Designing a nanobody against RidA

How does a binder hold on to a surface where greasy side chains lie among charges and exposed backbone? That was the problem at this site on RidA, an enamine deaminase from Pseudomonadota: nonpolar groups benefit from being covered, while polar groups need new partners when they lose their water. The structures were computed, and each change in binding was judged from a model's assessment of the interface, with nothing measured at the bench.

The target sequence was: MVHSSTNGGTVGHIHRLESGRRLSEILVHDGRAFVSGQTADDPSQCIRGQTRQVLGSIDRLLRLAGTDRTRVLFANIWLRDLSDFDAMNEIWEDWIPEGCAPARATVAADLLGGDGVRIEIALQAAV

The starting nanobody was: EVQLVESGGGLVKPGGSLRLSCAASGFTEDIAIMAWFRQAPGKEREFVSAISINGFSRYADSVKGRFTISRDNAKNSLYLQMNSLRAEDTAVYYCAAQNLTSPGIEYDYWGQGTLVTVSS

Predicted complex (target, then binder):
């Protein structure tokens, strides 16, 4: 088993990073990182572009927790329009390393952040 | 110019200890992850340990409990305390760094390495 720990953490401590009043962009508890739902910074781009932006934001947040895309455990993907499914998957499959596919759920949903937002992803990773 | 410079390698008997250091310079942004890798003669380079800017650390199973990684963010320095050294730990040890905005999981910067030899 790969052991992960923090310099100041005790068992059960919650490390909250990039926190505001309503949410933390990422937190770490008991060897797992939880990433809040991410949407594209520039939602004027097509689904492929938005997916790349979301995955780039996730990469950044995972690095703050000392982990990376090889250690994703579960991903929730919300699409405004399910017709985007195949195009999103092309970018996703390029992003997920071979042999590292996580558990995943993909569903349609109304998304916050305006009419241009086409995708949101939240996920959990091992630390 | 970005540089990583390792030091602290040497010859030590089995059961002994060494402390490796890596000084990072020339970076214009925060270093998200710093890591140690090692390469024994005739083998592929392998992961040893990594630590994030927030202090989250990981270890390869082969070194867990014997090695301790740490970093000093103010100095951009990385350390590896190696205890209970074994012959199998003999390798060139490399410091590596990844920026927060790196596009993948690859480490962008590497040092030249410092040799650790564990021998009777």
């Amino acid at each position: 088993m790969v052991h992960s720990s923090t310099n100041g953490g005790t068992v059960g401590h919650i490390h909250r990073l990039e926190s505001g009043r309503r949410l933390s962009e990422i937190l770490v508890h008991d060897g797992r990182a939880f990433v809040s739902g991410q949407t594209a910074d520039d939602p004027s781009q097509c689904i492929r572009g938005q997916t790349r932006q979301v995955l780039g934001s996730i990469d950044r947040l995972l690095r703050l927790a000392g982990t990376d895309r090889t250690r994703v455990l579960f991903a929730n993907i919300w699409l405004r329009d399910l017709s985007d499914f195949d195009a999103m998957n092309e970018i996703w499959e390029d992003w997920i390393p071979e042999g590292c596919a996580p558990a995943r759920a993909t569903v349609a949903a109304d998304l916050l952040g305006g009419d241009g937002v086409r995708i949101e992803i939240a996920l959990q990773a091992a630390v | 110019e970005v540089q990583l410079v390792e030091s602290g390698g040497g010859l030590v008997k089995p059961g002994g200890s060494l402390r490796l250091s890596c000084a990072a310079s020339g970076f214009t942004e925060d270093i998200a992850i710093m890591a140690w890798f090692r390469q024994a003669p005739g083998k592929e380079r392998e992961f040893v340990s990594a630590i994030s800017i927030n202090g989250f650390s990981r270890y390869a199973d082969s070194v867990k409990g014997r090695f301790t990684i740490s970093r000093d963010n103010a100095k951009n320095s990385l350390y590896l305390q190696m205890n209970s050294l074994r012959a199998e730990d003999t390798a060139v040890y490399y410091c590596a760094a990844q920026n927060l905005t790196s596009p993948g999981i690859e480490y962008d910067y590497w040092g030249q390495g410092t040799l650790v030899t564990v021998s009777s």

Numbering runs sequentially along each chain and follows no antibody scheme. Each candidate was built on the baseline, the best design up to that point.

The first candidate combined Phe56→Val and Ser57→Arg in CDR2 with Ile105→Met in CDR3. Phe56 had rested against RidA's His15, Val28 and Ala65, and Ile105 against its Asp68 and Arg69, while Ser57 had no steady partner. Predicted affinity fell. The model could not place this nanobody with confidence, perhaps because two packing positions had changed together.

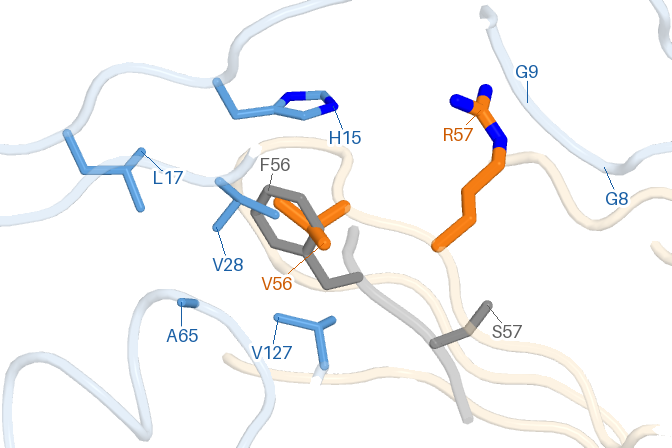
Phe56→Val and Ser57→Arg near RidA's His15, Val28 and Ala65, with old side chains gray, new ones orange and target residues blue. Dashes in these pictures mark polar contacts in a single prediction; some don't hold up in repeat predictions, and the text doesn't count them.

Next came Gly55→Pro and Tyr59→Trp in CDR2, with Pro103→Phe in CDR3. Gly55 had brushed the target's Thr6 and Asn7, Pro103 had grazed its Arg63, and Tyr59 made no lasting contact. The result was a predicted loss, with no reliable binding arrangement. Adding one proline and removing another may have altered the loop shapes.

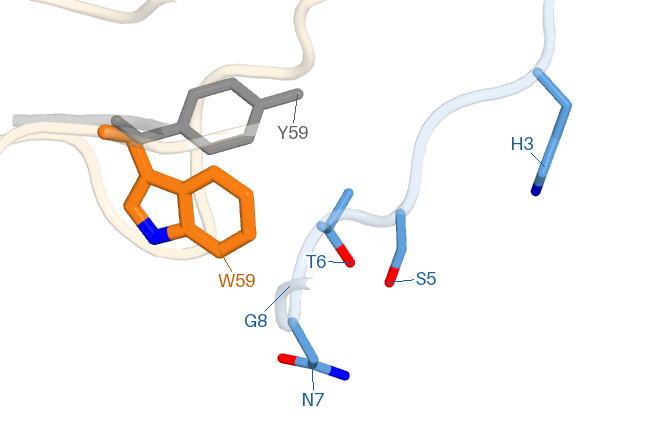
Tyr59→Trp with RidA's His3, Ser5, Thr6 and Asn7.

The third candidate paired Ser57→Gln, at a position without a steady partner, with Leu100→Trp in CDR3. Leu100 had lain against Arg60 and Leu64 on a target helix, its backbone hydrogen-bonded to RidA's Arg63. By the model, this nanobody was less likely to bind. Its placement was uncertain, and tryptophan may have been too bulky there.

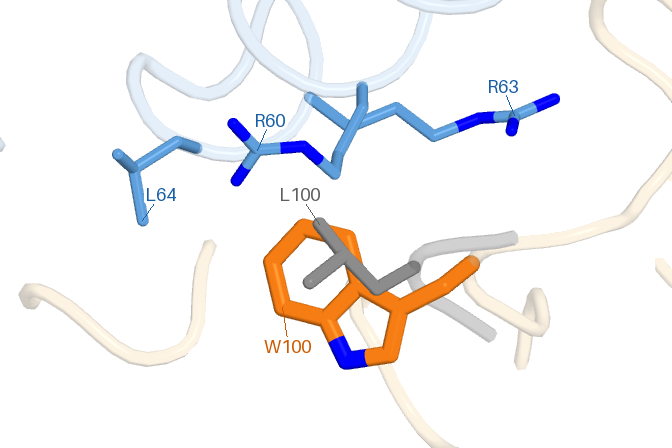
Leu100→Trp beside RidA's Arg60, Arg63 and Leu64.

Still on the starting design, Ile105→Leu changed the side chain that met the target's Asp68 and Arg69. Predicted affinity rose, and this became the baseline. Leucine kept those partners and also reached RidA's Thr70, while the nanobody's Arg58 gained a salt bridge to Asp68. Moving the side chain's branch outward probably gave a better fit against this target loop.

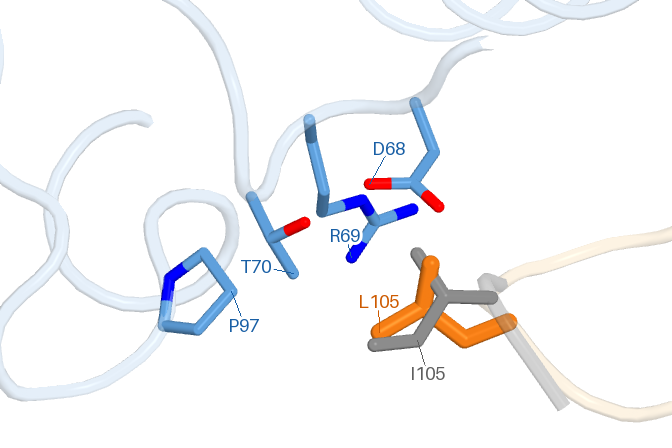
Ile105→Leu with RidA's Asp68, Arg69, Thr70 and Pro97.

The fifth candidate carried Ser57→Leu, Arg58→Tyr and Pro103→Asp. Besides its salt bridge, Arg58 in CDR2 had hydrogen-bonded to the backbone of RidA's Gly66 and leaned on its Arg71. Ser57 and Pro103 had only skimmed the target's His3 and Arg63, respectively. A large predicted loss followed, and no dependable complex emerged. Tyrosine cannot form a salt bridge, which plausibly contributed.

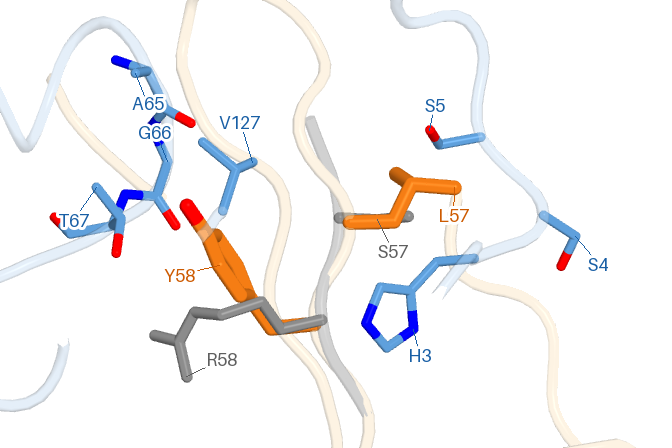
Arg58→Tyr and Ser57→Leu, laid onto the earlier design's pose, near RidA's His3, Gly66 and Val127.

Phe56→Tyr then added a hydroxyl to the ring that sat against the target's His15, Val28 and Ala65. Predicted affinity fell sharply. The model offered no trustworthy geometry, but this largely nonpolar patch may have lacked either room or a partner for the hydroxyl.

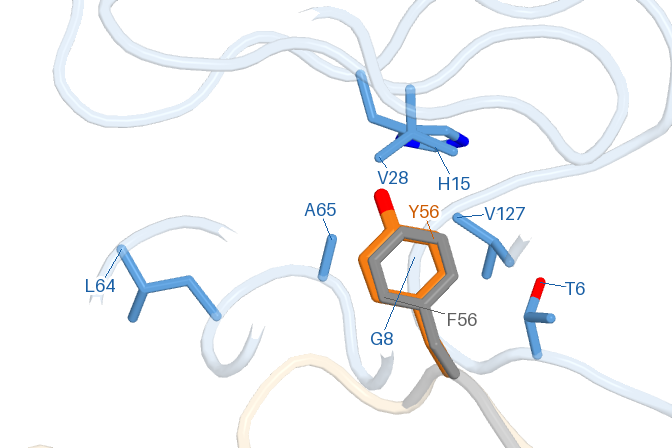
Phe56→Tyr near RidA's His15, Val28 and Ala65.

The seventh candidate brought together Ser52→Asp, Arg58→Thr and Pro103→Asp. Ser52 in CDR2 had lightly touched RidA from Arg63 to Gly66, Arg58 had engaged its Gly66, Asp68 and Arg71, and Pro103 had grazed its Arg63. The model found binding much less likely and settled on no clear orientation. Losing the salt bridge while adding acids may have been costly, though the effects could not be separated.

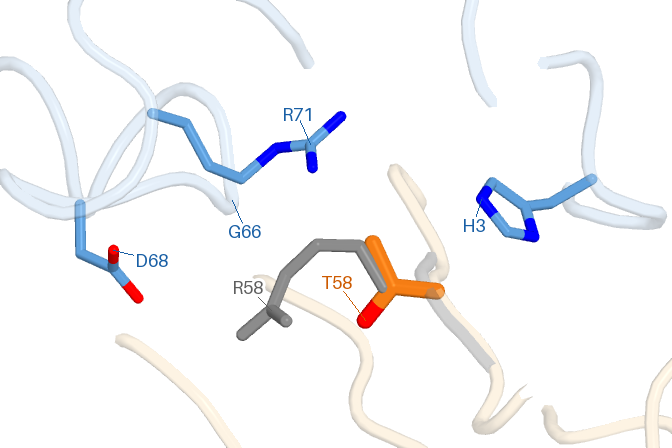
Arg58→Thr, laid onto the earlier design's pose, with RidA's Gly66, Asp68 and Arg71.

Gly55→Asn, Leu100→Thr and Pro103→Arg followed. In this baseline Gly55 had no steady partner, Leu100 covered the target's Arg60 and Leu64, and Pro103 just reached its Arg63. This was a large predicted loss, leaving the new contacts unresolved. Threonine probably offered the helix too little nonpolar surface, and the added arginine may have been repelled by RidA's own.

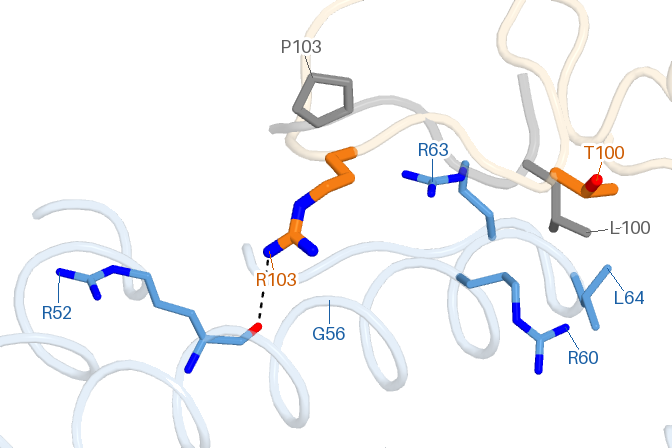
Leu100→Thr and Pro103→Arg near RidA's Arg60, Arg63 and Leu64.

The ninth candidate joined Ser52→Thr with Asn54→Phe, both in CDR2. Ser52 had skirted the end of the target helix, while Asn54 had touched RidA's Leu17 and hydrogen-bonded to the backbone of its Leu64. Predicted affinity dropped steeply, with no convincing placement. A phenylalanine side chain cannot make that bond, although either replacement could have been responsible.

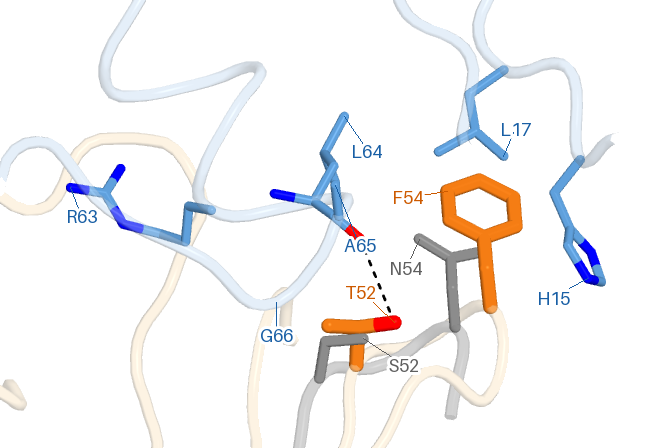
Ser52→Thr and Asn54→Phe with RidA's Leu17, Leu64 and Ala65.

Ser52→Thr then appeared alone, altering only that light contact with the target's Arg63 to Gly66. Again the predicted loss was large and the complex ill defined. One extra methyl group was enough, which suggested that serine sat where there was little space to spare.

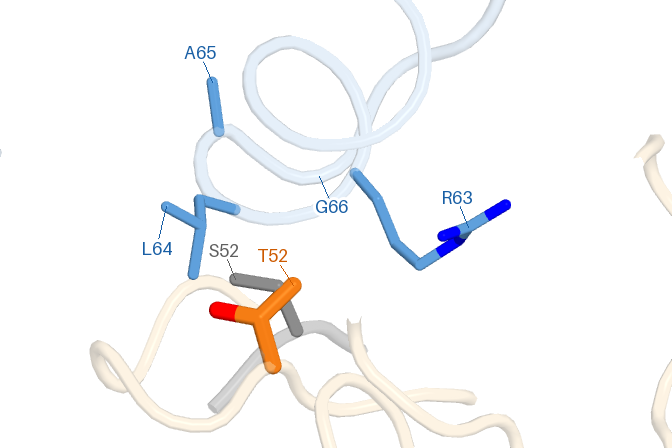
Ser52→Thr beside RidA's Arg63, Leu64, Ala65 and Gly66.

Phe56→Gln put a flexible amide in place of the ring on RidA's His15, Val28 and Ala65. This candidate was far less likely to bind, by the model, and its contacts could not be assigned. As with tyrosine, a polar group seemed poorly suited to that patch.

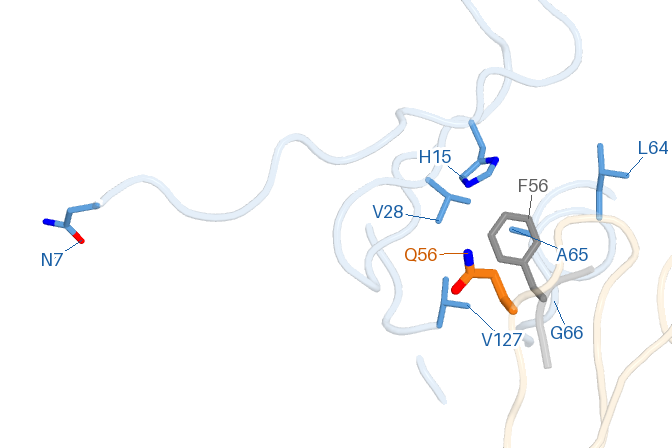
Phe56→Gln near RidA's His15, Val28 and Ala65.

The twelfth candidate combined Gly55→Asn, Tyr59→His and Gly104→Trp. Neither Gly55 nor Tyr59 had a steady partner, while Gly104 in CDR3 had bonded through its backbone to the target's Arg63. A predicted gain carried all three replacements into the baseline. Trp104 kept that hydrogen bond, Asn55 brushed RidA's Asn7 and Gly8, and His59 made no lasting contact. The nanobody's Pro103 gained a backbone hydrogen bond to RidA's Arg69. Replacing a flexible glycine may have steadied CDR3, but no single replacement could be credited.

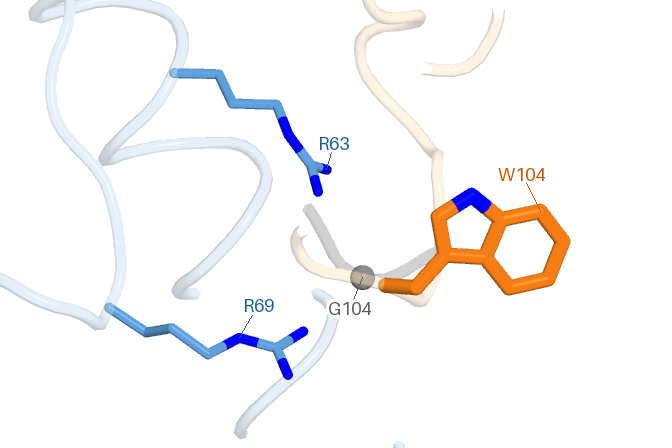
Gly104→Trp with RidA's Arg63 and Arg69.

Then came Ile33→Pro in CDR1, with Asn54→Ser and Asn55→Asp. Ile33 had pressed against the target's Arg63 and Gly66, Asn54 had met its Leu17, and Asn55 had skimmed its Asn7 and Gly8. Predicted affinity fell heavily, and no firm binding mode remained. Proline may have distorted the backbone, or serine may have been too short to reach Leu17.

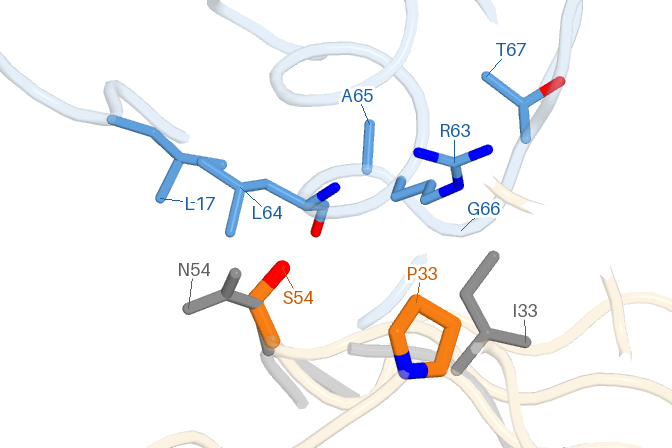
Asn54→Ser and Ile33→Pro, laid onto the earlier design's pose, near RidA's Leu17, Arg63 and Gly66.

Another candidate introduced three acids through Arg58→Asp, Asn99→Glu and Leu100→Asp. Arg58 had paired with RidA's Asp68 while lying close to its like-charged Arg71. In CDR3, Asn99 had grazed the target's Arg63, and Leu100 had covered its Arg60 and Leu64. The outcome was a large predicted loss without a reliable structure. Any attraction to RidA's arginines apparently failed to repay the lost salt bridge and nonpolar packing.

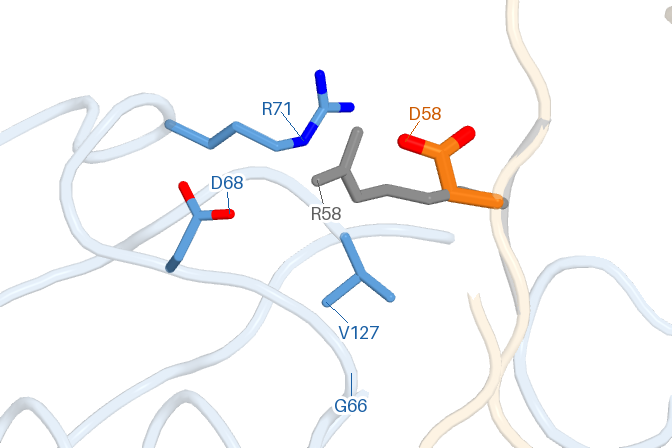
Arg58→Asp, laid onto the earlier design's pose, with RidA's Asp68, Arg71 and Val127.

The fifteenth candidate paired Phe56→Ile with Thr101→Asn in CDR3. Phe56 had still rested on the target's His15, Val28 and Ala65, and Thr101 had just reached its Arg63. Predicted affinity rose greatly, and both replacements were kept. Ile56 held the same partners as the ring, and Asn101 brushed RidA's Arg60 and Arg63. The nanobody's Arg58 regained a hydrogen bond to the backbone of the target's Gly66 and contact with its Val127, while the nanobody's Ala32 lost its packing against Arg63. A compact nonpolar residue at 56 may have let CDR2 settle better. Valine had been part of a predicted loss there, perhaps through its smaller size or its companion replacements, and isoleucine was never tried alone.

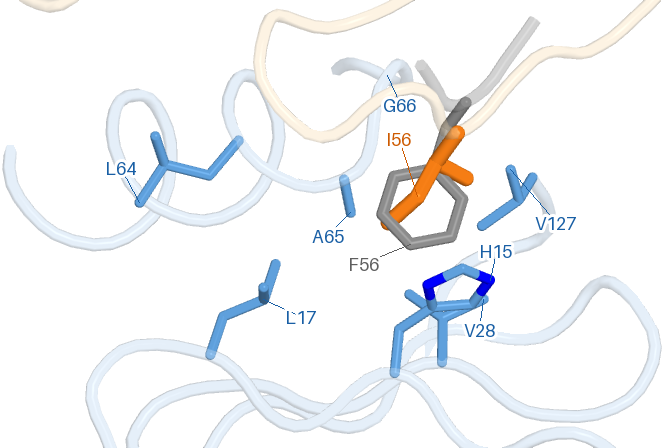
Phe56→Ile with RidA's His15, Val28, Ala65 and Val127.

That candidate was the best overall, carrying Gly55→Asn, Phe56→Ile, Tyr59→His, Thr101→Asn, Gly104→Trp and Ile105→Leu. It showed a large predicted gain over the start, although confidence in its modelled interface was only moderate.

Its sequence was: EVQLVESGGGLVKPGGSLRLSCAASGFTEDIAIMAWFRQAPGKEREFVSAISINNISRHADSVKGRFTISRDNAKNSLYLQMNSLRAEDTAVYYCAAQNLNSPWLEYDYWGQGTLVTVSS

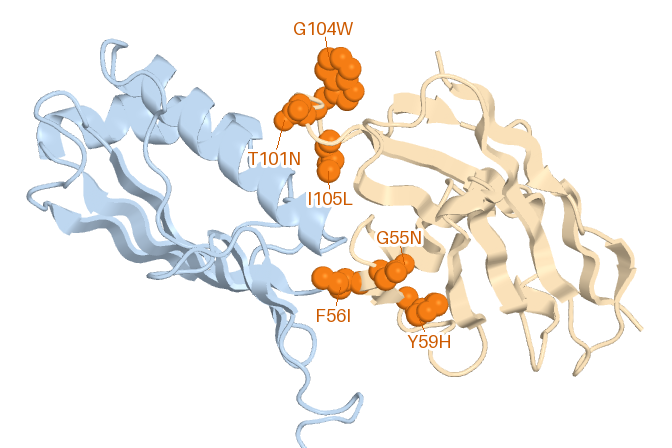
The whole final complex, with RidA pale blue, the nanobody pale orange and side chains that differ from the start as orange spheres.

So what did this target want? In CDR2, the predictions favored a nonpolar side chain at 56, isoleucine in the best design, against RidA's His15, Val28 and Ala65. They favored a small serine at 52 and asparagine at 54 to bond with the backbone of its Leu64, and arginine at 58 to pair with its Asp68. In CDR3, they favored leucine at 100 on the target helix and leucine at 105 along the target loop from Asp68 to Thr70, with RidA's Arg63 held by the nanobody's Gln98 and the backbone at 100, 102 and 104.

The clearest things to avoid, by the model, were a polar group at 56 and the extra branch of threonine at 52. Added acids, new prolines and replacements of the nanobody's Asn54, Arg58 or Leu100 also accompanied predicted losses, though only ever in combination with other changes.